# A minibinder against a helix-turn-helix transcriptional regulator

A helical glutamine, surrounded by aromatic and aliphatic side chains of the starting binder, lay at the centre of the site on this helix-turn-helix transcriptional regulator from Hyphomicrobiales. The 63-residue minibinder met the site with its first two helices and their connecting loop. Nothing was measured in the laboratory; both structures and outcomes were computed.

Target sequence: MVANSPEQHSESAPQRLDLDRLVADAQRASDFLKAISHKPRLIILCLLIEGEKTVVEIERRLRVPQPAVSQQLARLRLMKLVATRRVGKNIYYSLNRPEVRDIVVMLHRAFCKTVDQPDATDDPIGTS

Starting binder sequence: PSEEFRRYMEGYYESLKKDDGYPVTREFIRAVFENYDSIDGIGYSEEEMQELIDFFFDYARRQ

The two are predicted to dock like this:
Amino acid sequence: MVANSPEQHSESAPQRLDLDRLVADAQRASDFLKAISHKPRLIILCLLIEGEKTVVEIERRLRVPQPAVSQQLARLRLMKLVATRRVGKNIYYSLNRPEVRDIVVMLHRAFCKTVDQPDATDDPIGTS
Amino acid sequence: PSEEFRRYMEGYYESLKKDDGYPVTREFIRAVFENYDSIDGIGYSEEEMQELIDFFFDYARRQ
């Protein structure tokens, strides 16, 4: 009988202790990806790469009725994917976090030609 | 509520169904009407806004 096992509990081993953190991080990443995987929201996010825009400017670019645009912008705002700046009656929307911009830019580059398609997303989001 | 208002609610709710079931919260409704007000310049008072929020929230829950 030997008392040879009273330690070696390096509980800080990153692989074993990281599983719970990995799961939590994956959930946050999944929620973020789910939020941007919606075509109308993704298109709005792409427009905002150019800089902040008012609701009217976004509506004009998308050629979609204001109720649909207003709803998607409200969703993006509450998901904290966009930020707002109020000036008088105008509300300017902009991308909230760098990771949102990075993902949207990467998707734009992967599925569109380089910079020779600045308005390739003028396709309307069919809503009524 | 007028029939005109009811039709507006129906169109609004139809658009929400395209969002794959994200919850319709009071904060969401307020954000939507703030966007409308930024375009139309109606100038809802806080009391009017709260009445709109209560009405839409209750309507959305019953659908």

Each mutant was built from, and compared with, the best design so far, called the incumbent. Replacements always refer to the binder.

## The first helix and the end of the second

The first mutant, Y12L with L16I and I39A, scored far above the starting design. In the first helix, Leu12 only grazed target Gln71, where tyrosine had packed, while Ile16 kept its predecessor's packing there and added a backbone hydrogen bond. In the second helix, Ile39 had rested on target Val55, Val56 and Gln66, which alanine scarcely reached. Binder Asp19 lost its salt bridge to target Arg75, but binder Ser38 gained hydrogen bonds to the backbone of target Lys89 and Ile91. A smaller residue at 39 may have let the neighbouring serine settle against the target, although no replacement was tested alone. All three were carried forward.

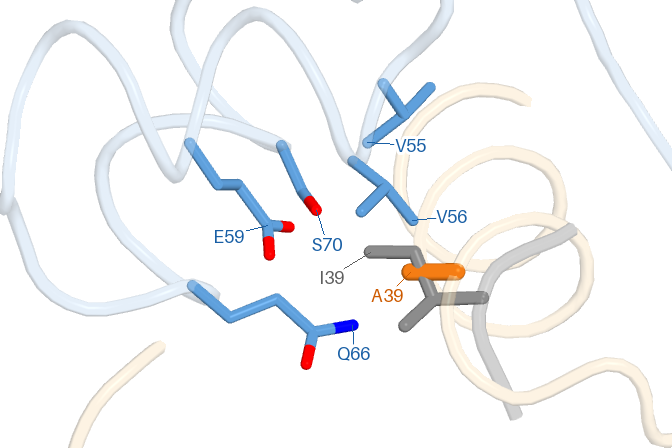
I39A is shown beside target Val55, Val56, Glu59 and Gln66, with the old side chain gray, the new one orange and target residues blue. Each close-up shows one of several predicted models, with close polar atoms joined by dashes; the text follows the consensus of the predictions, so the two can differ.

D20E with G41P was predicted to be strongly deleterious. Neither acid at loop position 20 made a lasting contact. Gly41, just beyond the second helix, had formed a backbone hydrogen bond to target Lys89, and proline lost it. Proline has no amide hydrogen and restricts the backbone, so it probably suited this turn poorly.

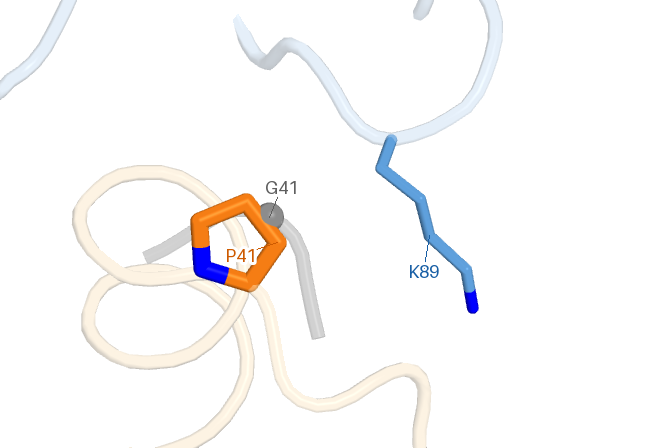
G41P is shown beside target Lys89.

The pair S38D and A39H came out far behind in the prediction. Binder Ser38 had lain against target Ile91 and bonded to the target backbone, whereas neither new residue held a contact. Aspartate cannot donate a hydrogen bond as serine does, and histidine may have been too large for the space alanine occupied.

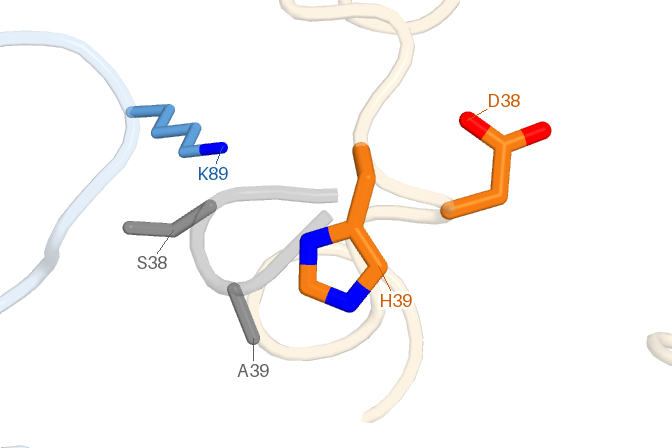
S38D and A39H appear near target Lys89, with the old binder superimposed on the new pose.

Y8N and Y36F together were expected to hurt considerably. In the first helix, Tyr8 had covered target Gln66 and Pro67, but asparagine reached only the proline. In the second, Phe36 packed against target Gln66, Pro67 and Ser70 more fully than tyrosine had. Losing the ring at position 8 may have outweighed that gain.

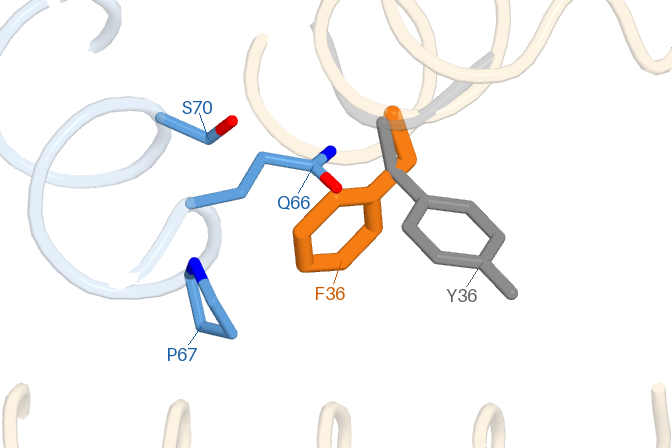
Y36F is shown with target Gln66, Pro67 and Ser70.

G11A with I42W was predicted to be beneficial, and this mutant became the incumbent. Ala11 brushed target Pro67 as glycine had, and Trp42 gave up isoleucine's faint contact with target Lys89. Elsewhere, binder Asp20 came to rest against target His38. These contacts explain little, although alanine's greater helix propensity may have steadied the first helix.

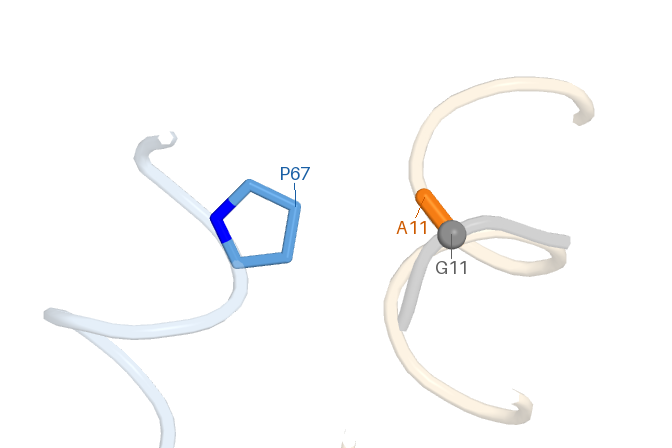
G11A is shown next to target Pro67.

## The connecting loop and its flanking helices

The mutant carrying P23E, S38M and A39W scored far below the incumbent. The backbone hydrogen bond from binder Pro23 to target Arg75 disappeared, as did the bonds from binder Ser38 to target Lys89 and Ile91. None of the new residues engaged the target consistently. Methionine and tryptophan plausibly demanded too much room where the second helix had approached the target backbone.

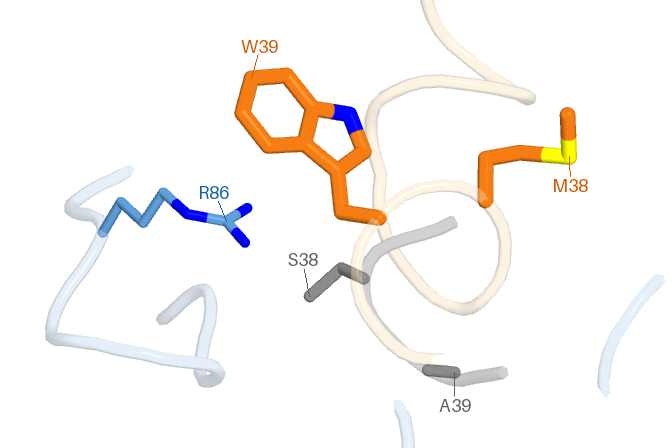
S38M and A39W appear with target Arg86, the old binder overlaid on the new pose.

Combining I16V with D20F was expected to hurt greatly. Valine preserved the packing on target Gln71. Binder Asp20, however, had leaned on target His38 and formed a salt bridge with target Arg41, and phenylalanine did neither. Binder Asp19 also lost hydrogen bonds to target His38 and Gln72, suggesting that a hydrophobic ring disturbed the loop's polar network.

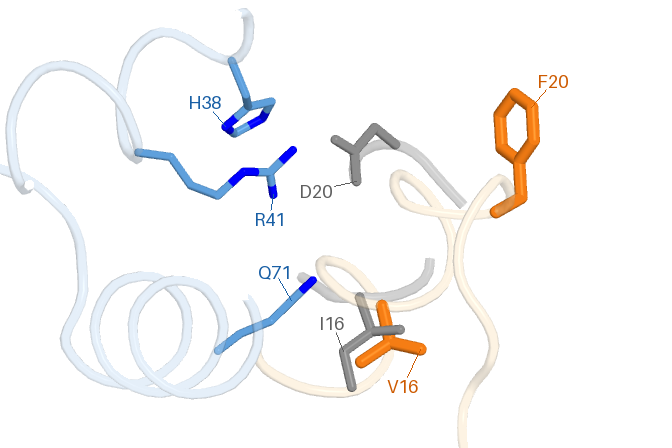
I16V and D20F are shown with target His38, Arg41 and Gln71.

I16L, Y36T and S38L together came out far behind in the prediction. Leu16 still lay against target Gln71, but Thr36 only skimmed target Gln66, where tyrosine had packed. Leu38, lacking a hydroxyl, lost serine's bonds to target Lys89 and Ile91. Added hydrophobic bulk seemed a poor substitute for those bonds.

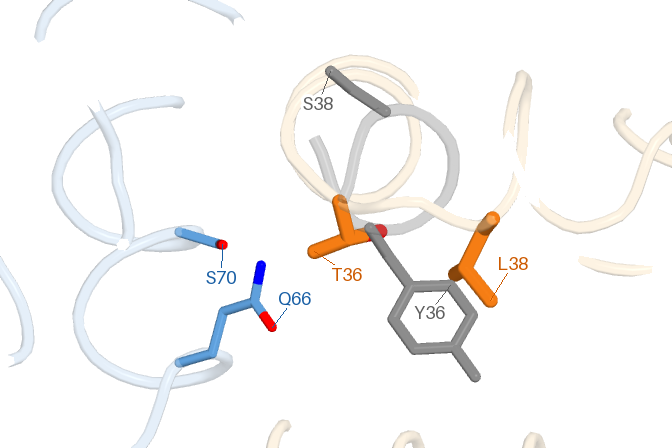
S38L and Y36T appear with target Gln66 and Ser70, the old binder superimposed on the new pose.

I16V, E27D and E34D, each shortening a side chain by one carbon, were jointly predicted to be strongly deleterious. Val16 still met target Gln71. In the second helix, Asp34 retained the salt bridges to target Arg77 and Arg86, while Asp27 largely withdrew from target Leu78. Binder Asp20 also lost its hold on target His38 and Arg41. Conserving charge was apparently insufficient, although the modest local changes do not readily explain so large a decline.

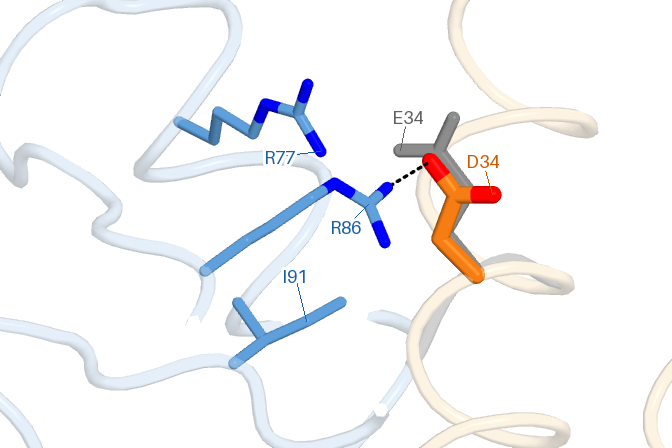
E34D is shown with target Arg77, Arg86 and Ile91.

A mutant with I16F, P23E and A39S scored far below the incumbent. Phe16 stayed on target Gln71, Glu23 kept the backbone bond to target Arg75, and Ser39 met target Gln66 more closely than alanine had. The losses lay elsewhere, including binder Tyr8 against target Gln66 and binder Val32 against target Ser70. Extra bulk or the loss of proline's rigidity may have shifted the helices, but the contacts identify no single cause.

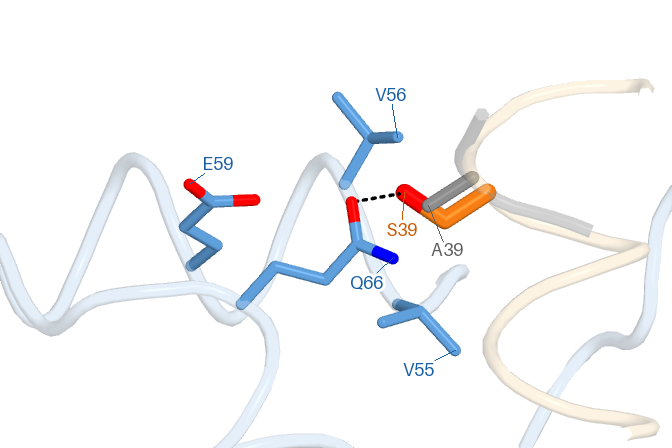
A39S is shown among target Val55, Val56, Glu59 and Gln66.

## The helical faces over target Pro67 and Ala74

The replacements A11F, A31D and D40H were together predicted to be deleterious. Phe11 packed on target Pro67, and binder Asp31 added a salt bridge to target Arg77 while keeping alanine's contact with target Ala74. His40 lost aspartate's light touch on target Gln66. Binder Ile16 and Asp19 also ceased to pack on target Gln71, so the new contacts may have come at the expense of the central fit.

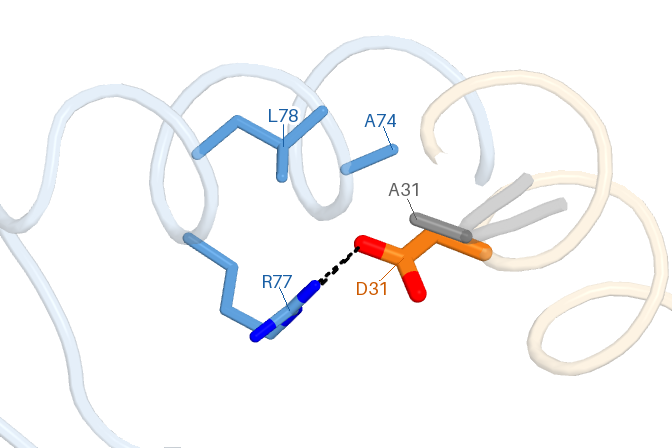
A31D is shown with target Ala74, Arg77 and Leu78.

Introducing A11W and G41W was expected to hurt severely. Trp11 spread over target Pro65 and Pro67, well beyond alanine's reach. Trp41 forfeited glycine's bond to target Lys89, and the hydrogen bonds of binder Ser38 and Tyr22 were also lost. Either large ring could have displaced the binder enough to break these geometrically demanding interactions.

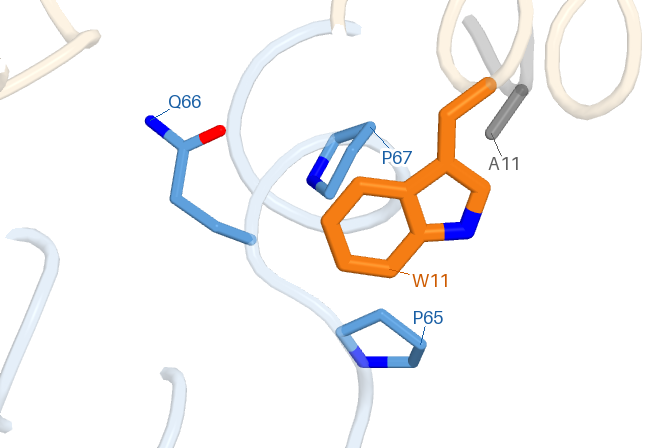
A11W is shown beside target Pro65, Gln66 and Pro67.

A39I with D40L came out far behind in the prediction. The restored isoleucine again pressed on target Val55, Val56 and Gln66, while Leu40 lacked even aspartate's slight contact with the glutamine. Binder Gly41 lost its bond to target Lys89. This fitted the idea that bulk at 39 held the helix end away from the target, though leucine may have contributed.

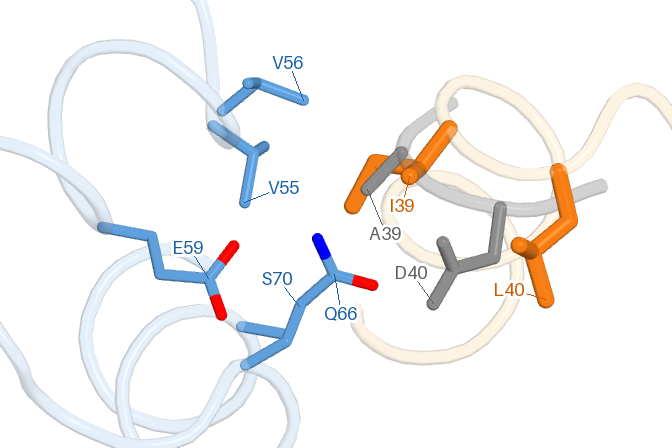
A39I and D40L are shown with target Val55, Val56, Glu59 and Gln66.

With L12F and V32A, the design scored far below the incumbent. Phe12 packed on target Gln71, which leucine had only grazed. In the second helix, Val32 had sat against target Ser70 and Ala74, and alanine hardly reached either. Removing valine's branches probably left a gap for which the new ring did not compensate.

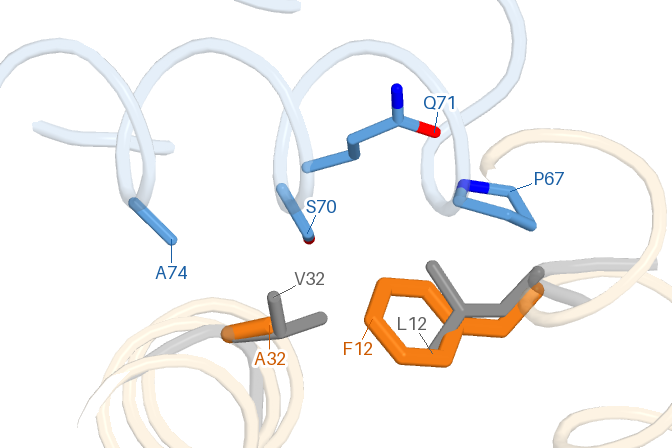
V32A and L12F are shown with target Pro67, Ser70, Gln71 and Ala74.

E27L, S38Q and A39V were predicted to be highly deleterious as a set. In the incumbent, Glu27 had rested on target Leu78, and Ser38 had bonded to the target backbone beside the small Ala39. The mutant could not be placed reliably on the target, so its contacts could not be interpreted. Crowding at 38 and 39 remained only a possible explanation.

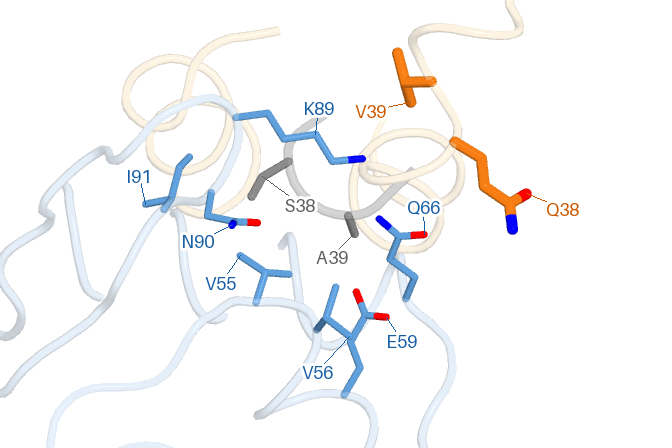
S38Q and A39V appear near target Val55, Gln66, Lys89 and Ile91, with the mutant overlaid on the earlier design's pose.

## Around target Gln71 and Gln66

D19H with V32M was expected to hurt substantially. Binder Asp19 had hydrogen-bonded to target His38, Gln71 and Gln72, whereas histidine merely brushed the first of these. Met32 lay on target Gln71 instead of Ser70 and Ala74. The loop thus lost a compact hydrogen-bond acceptor, and methionine was perhaps too long for valine's niche.

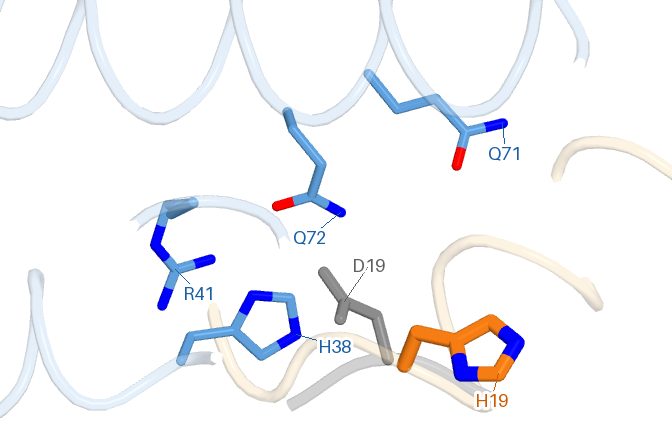
D19H is shown with target His38, Arg41, Gln71 and Gln72.

The combination of S15V, A31E and A39T scored far below the incumbent. In the first helix, Val15 traded serine's hydrogen bond to target Gln71 for packing on target Pro67, Ala68 and Gln71. Glu31 added a salt bridge to target Arg77, and Thr39 a hydrogen bond to target Gln66. Binder Val32, however, left target Ala74, and binder Tyr8 left target Gln66. The larger side chains seemingly gained their contacts by disturbing existing ones.

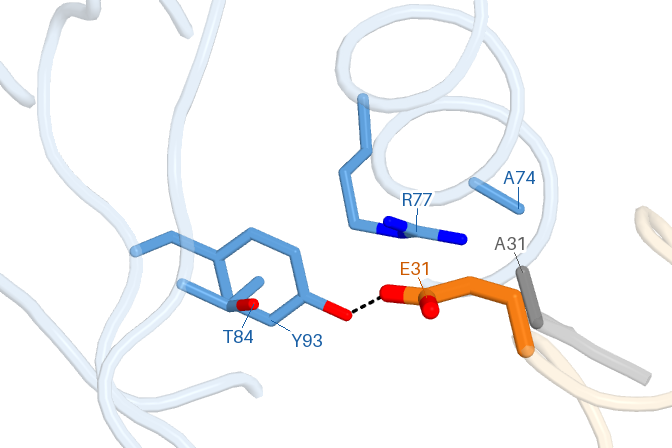
A31E is shown with target Ala74, Arg77, Thr84 and Tyr93.

In the prediction, D19N with V32F and Y36H came out far behind. Asn19, similar to aspartate in size but uncharged, lost the hydrogen bonds to target His38, Gln71 and Gln72. Phe32 kept target Ser70 but exchanged Ala74 for Pro67 and Gln71, and His36 loosened tyrosine's contact with target Gln66. The charge at 19 may have mattered, although the bulk at 32 could also have moved the loop.

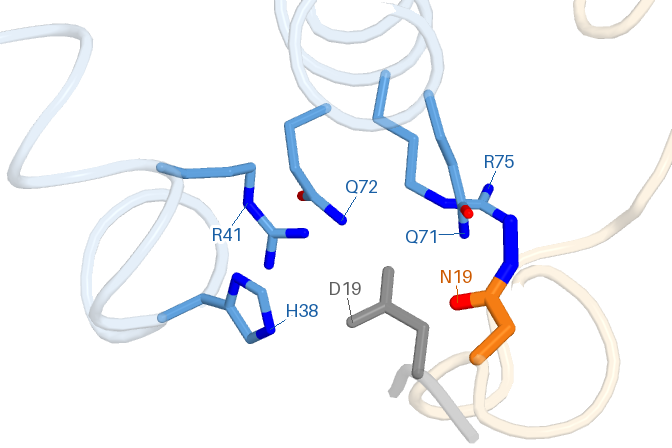
D19N is shown with target His38, Arg41, Gln71, Gln72 and Arg75.

Y8F with D40N was expected to help, and both replacements were kept. Phe8 preserved tyrosine's packing on target Gln66 and Pro67, suggesting that the ring mattered more than the hydroxyl. Asn40 formed a hydrogen bond to target Gln66, which aspartate had only skimmed, perhaps because an amide can donate as well as accept. Binder Ala11 also settled against target Pro67.

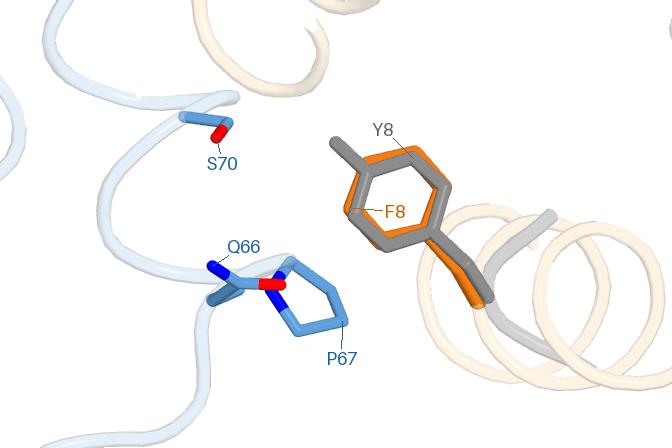
Y8F is shown beside target Gln66, Pro67 and Ser70.

## The interface as a whole

This last mutant was the best design, scoring far above the start with a confidently predicted interface. It carried Y8F, G11A, Y12L, L16I, I39A, D40N and I42W.

Final binder sequence: PSEEFRRFMEALYESIKKDDGYPVTREFIRAVFENYDSANGWGYSEEEMQELIDFFFDYARRQ

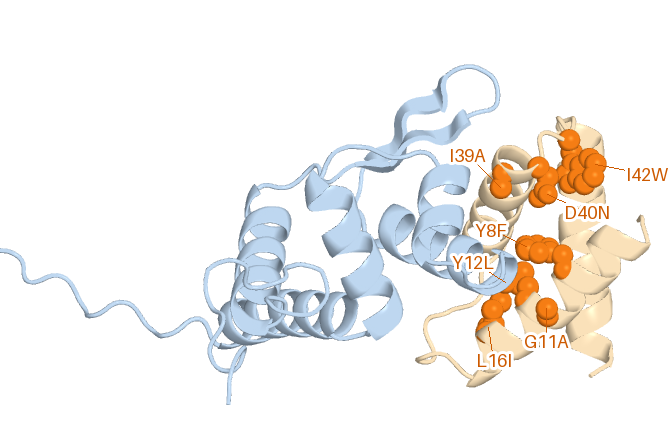
The final complex is shown with the target pale blue, the binder pale orange and the side chains that differ from the start as orange spheres.

Because replacements always came in groups, the preferences of single positions remain inferences. Along the target helix, the predictions favored a binder with an aromatic ring at 8, alanine at 11, a hydrogen-bonding serine at 15, and medium-sized aliphatic residues at 12, 16 and 32. In the loop they favored aspartates at 19 and 20, facing target His38, Arg41, Gln71 and Gln72, and proline at 23. Binder Glu34 paired with target Arg77 and Arg86. Binder Tyr22 and Phe28 packed around target Arg75, and binder Asn35 bonded to target Ser70 and Tyr93, but these three were never varied.

At the end of the second helix, the predictions favored small residues and hydrogen bonds: binder Ser38 and Gly41 to target Lys89, with Ala39 leaving room and Asn40 reaching target Gln66. They disfavored designs that added bulk at binder positions 11, 31, 38, 39 or 41, changed the size of Val32, or removed the loop's negative charges, even when the new side chains made contacts of their own.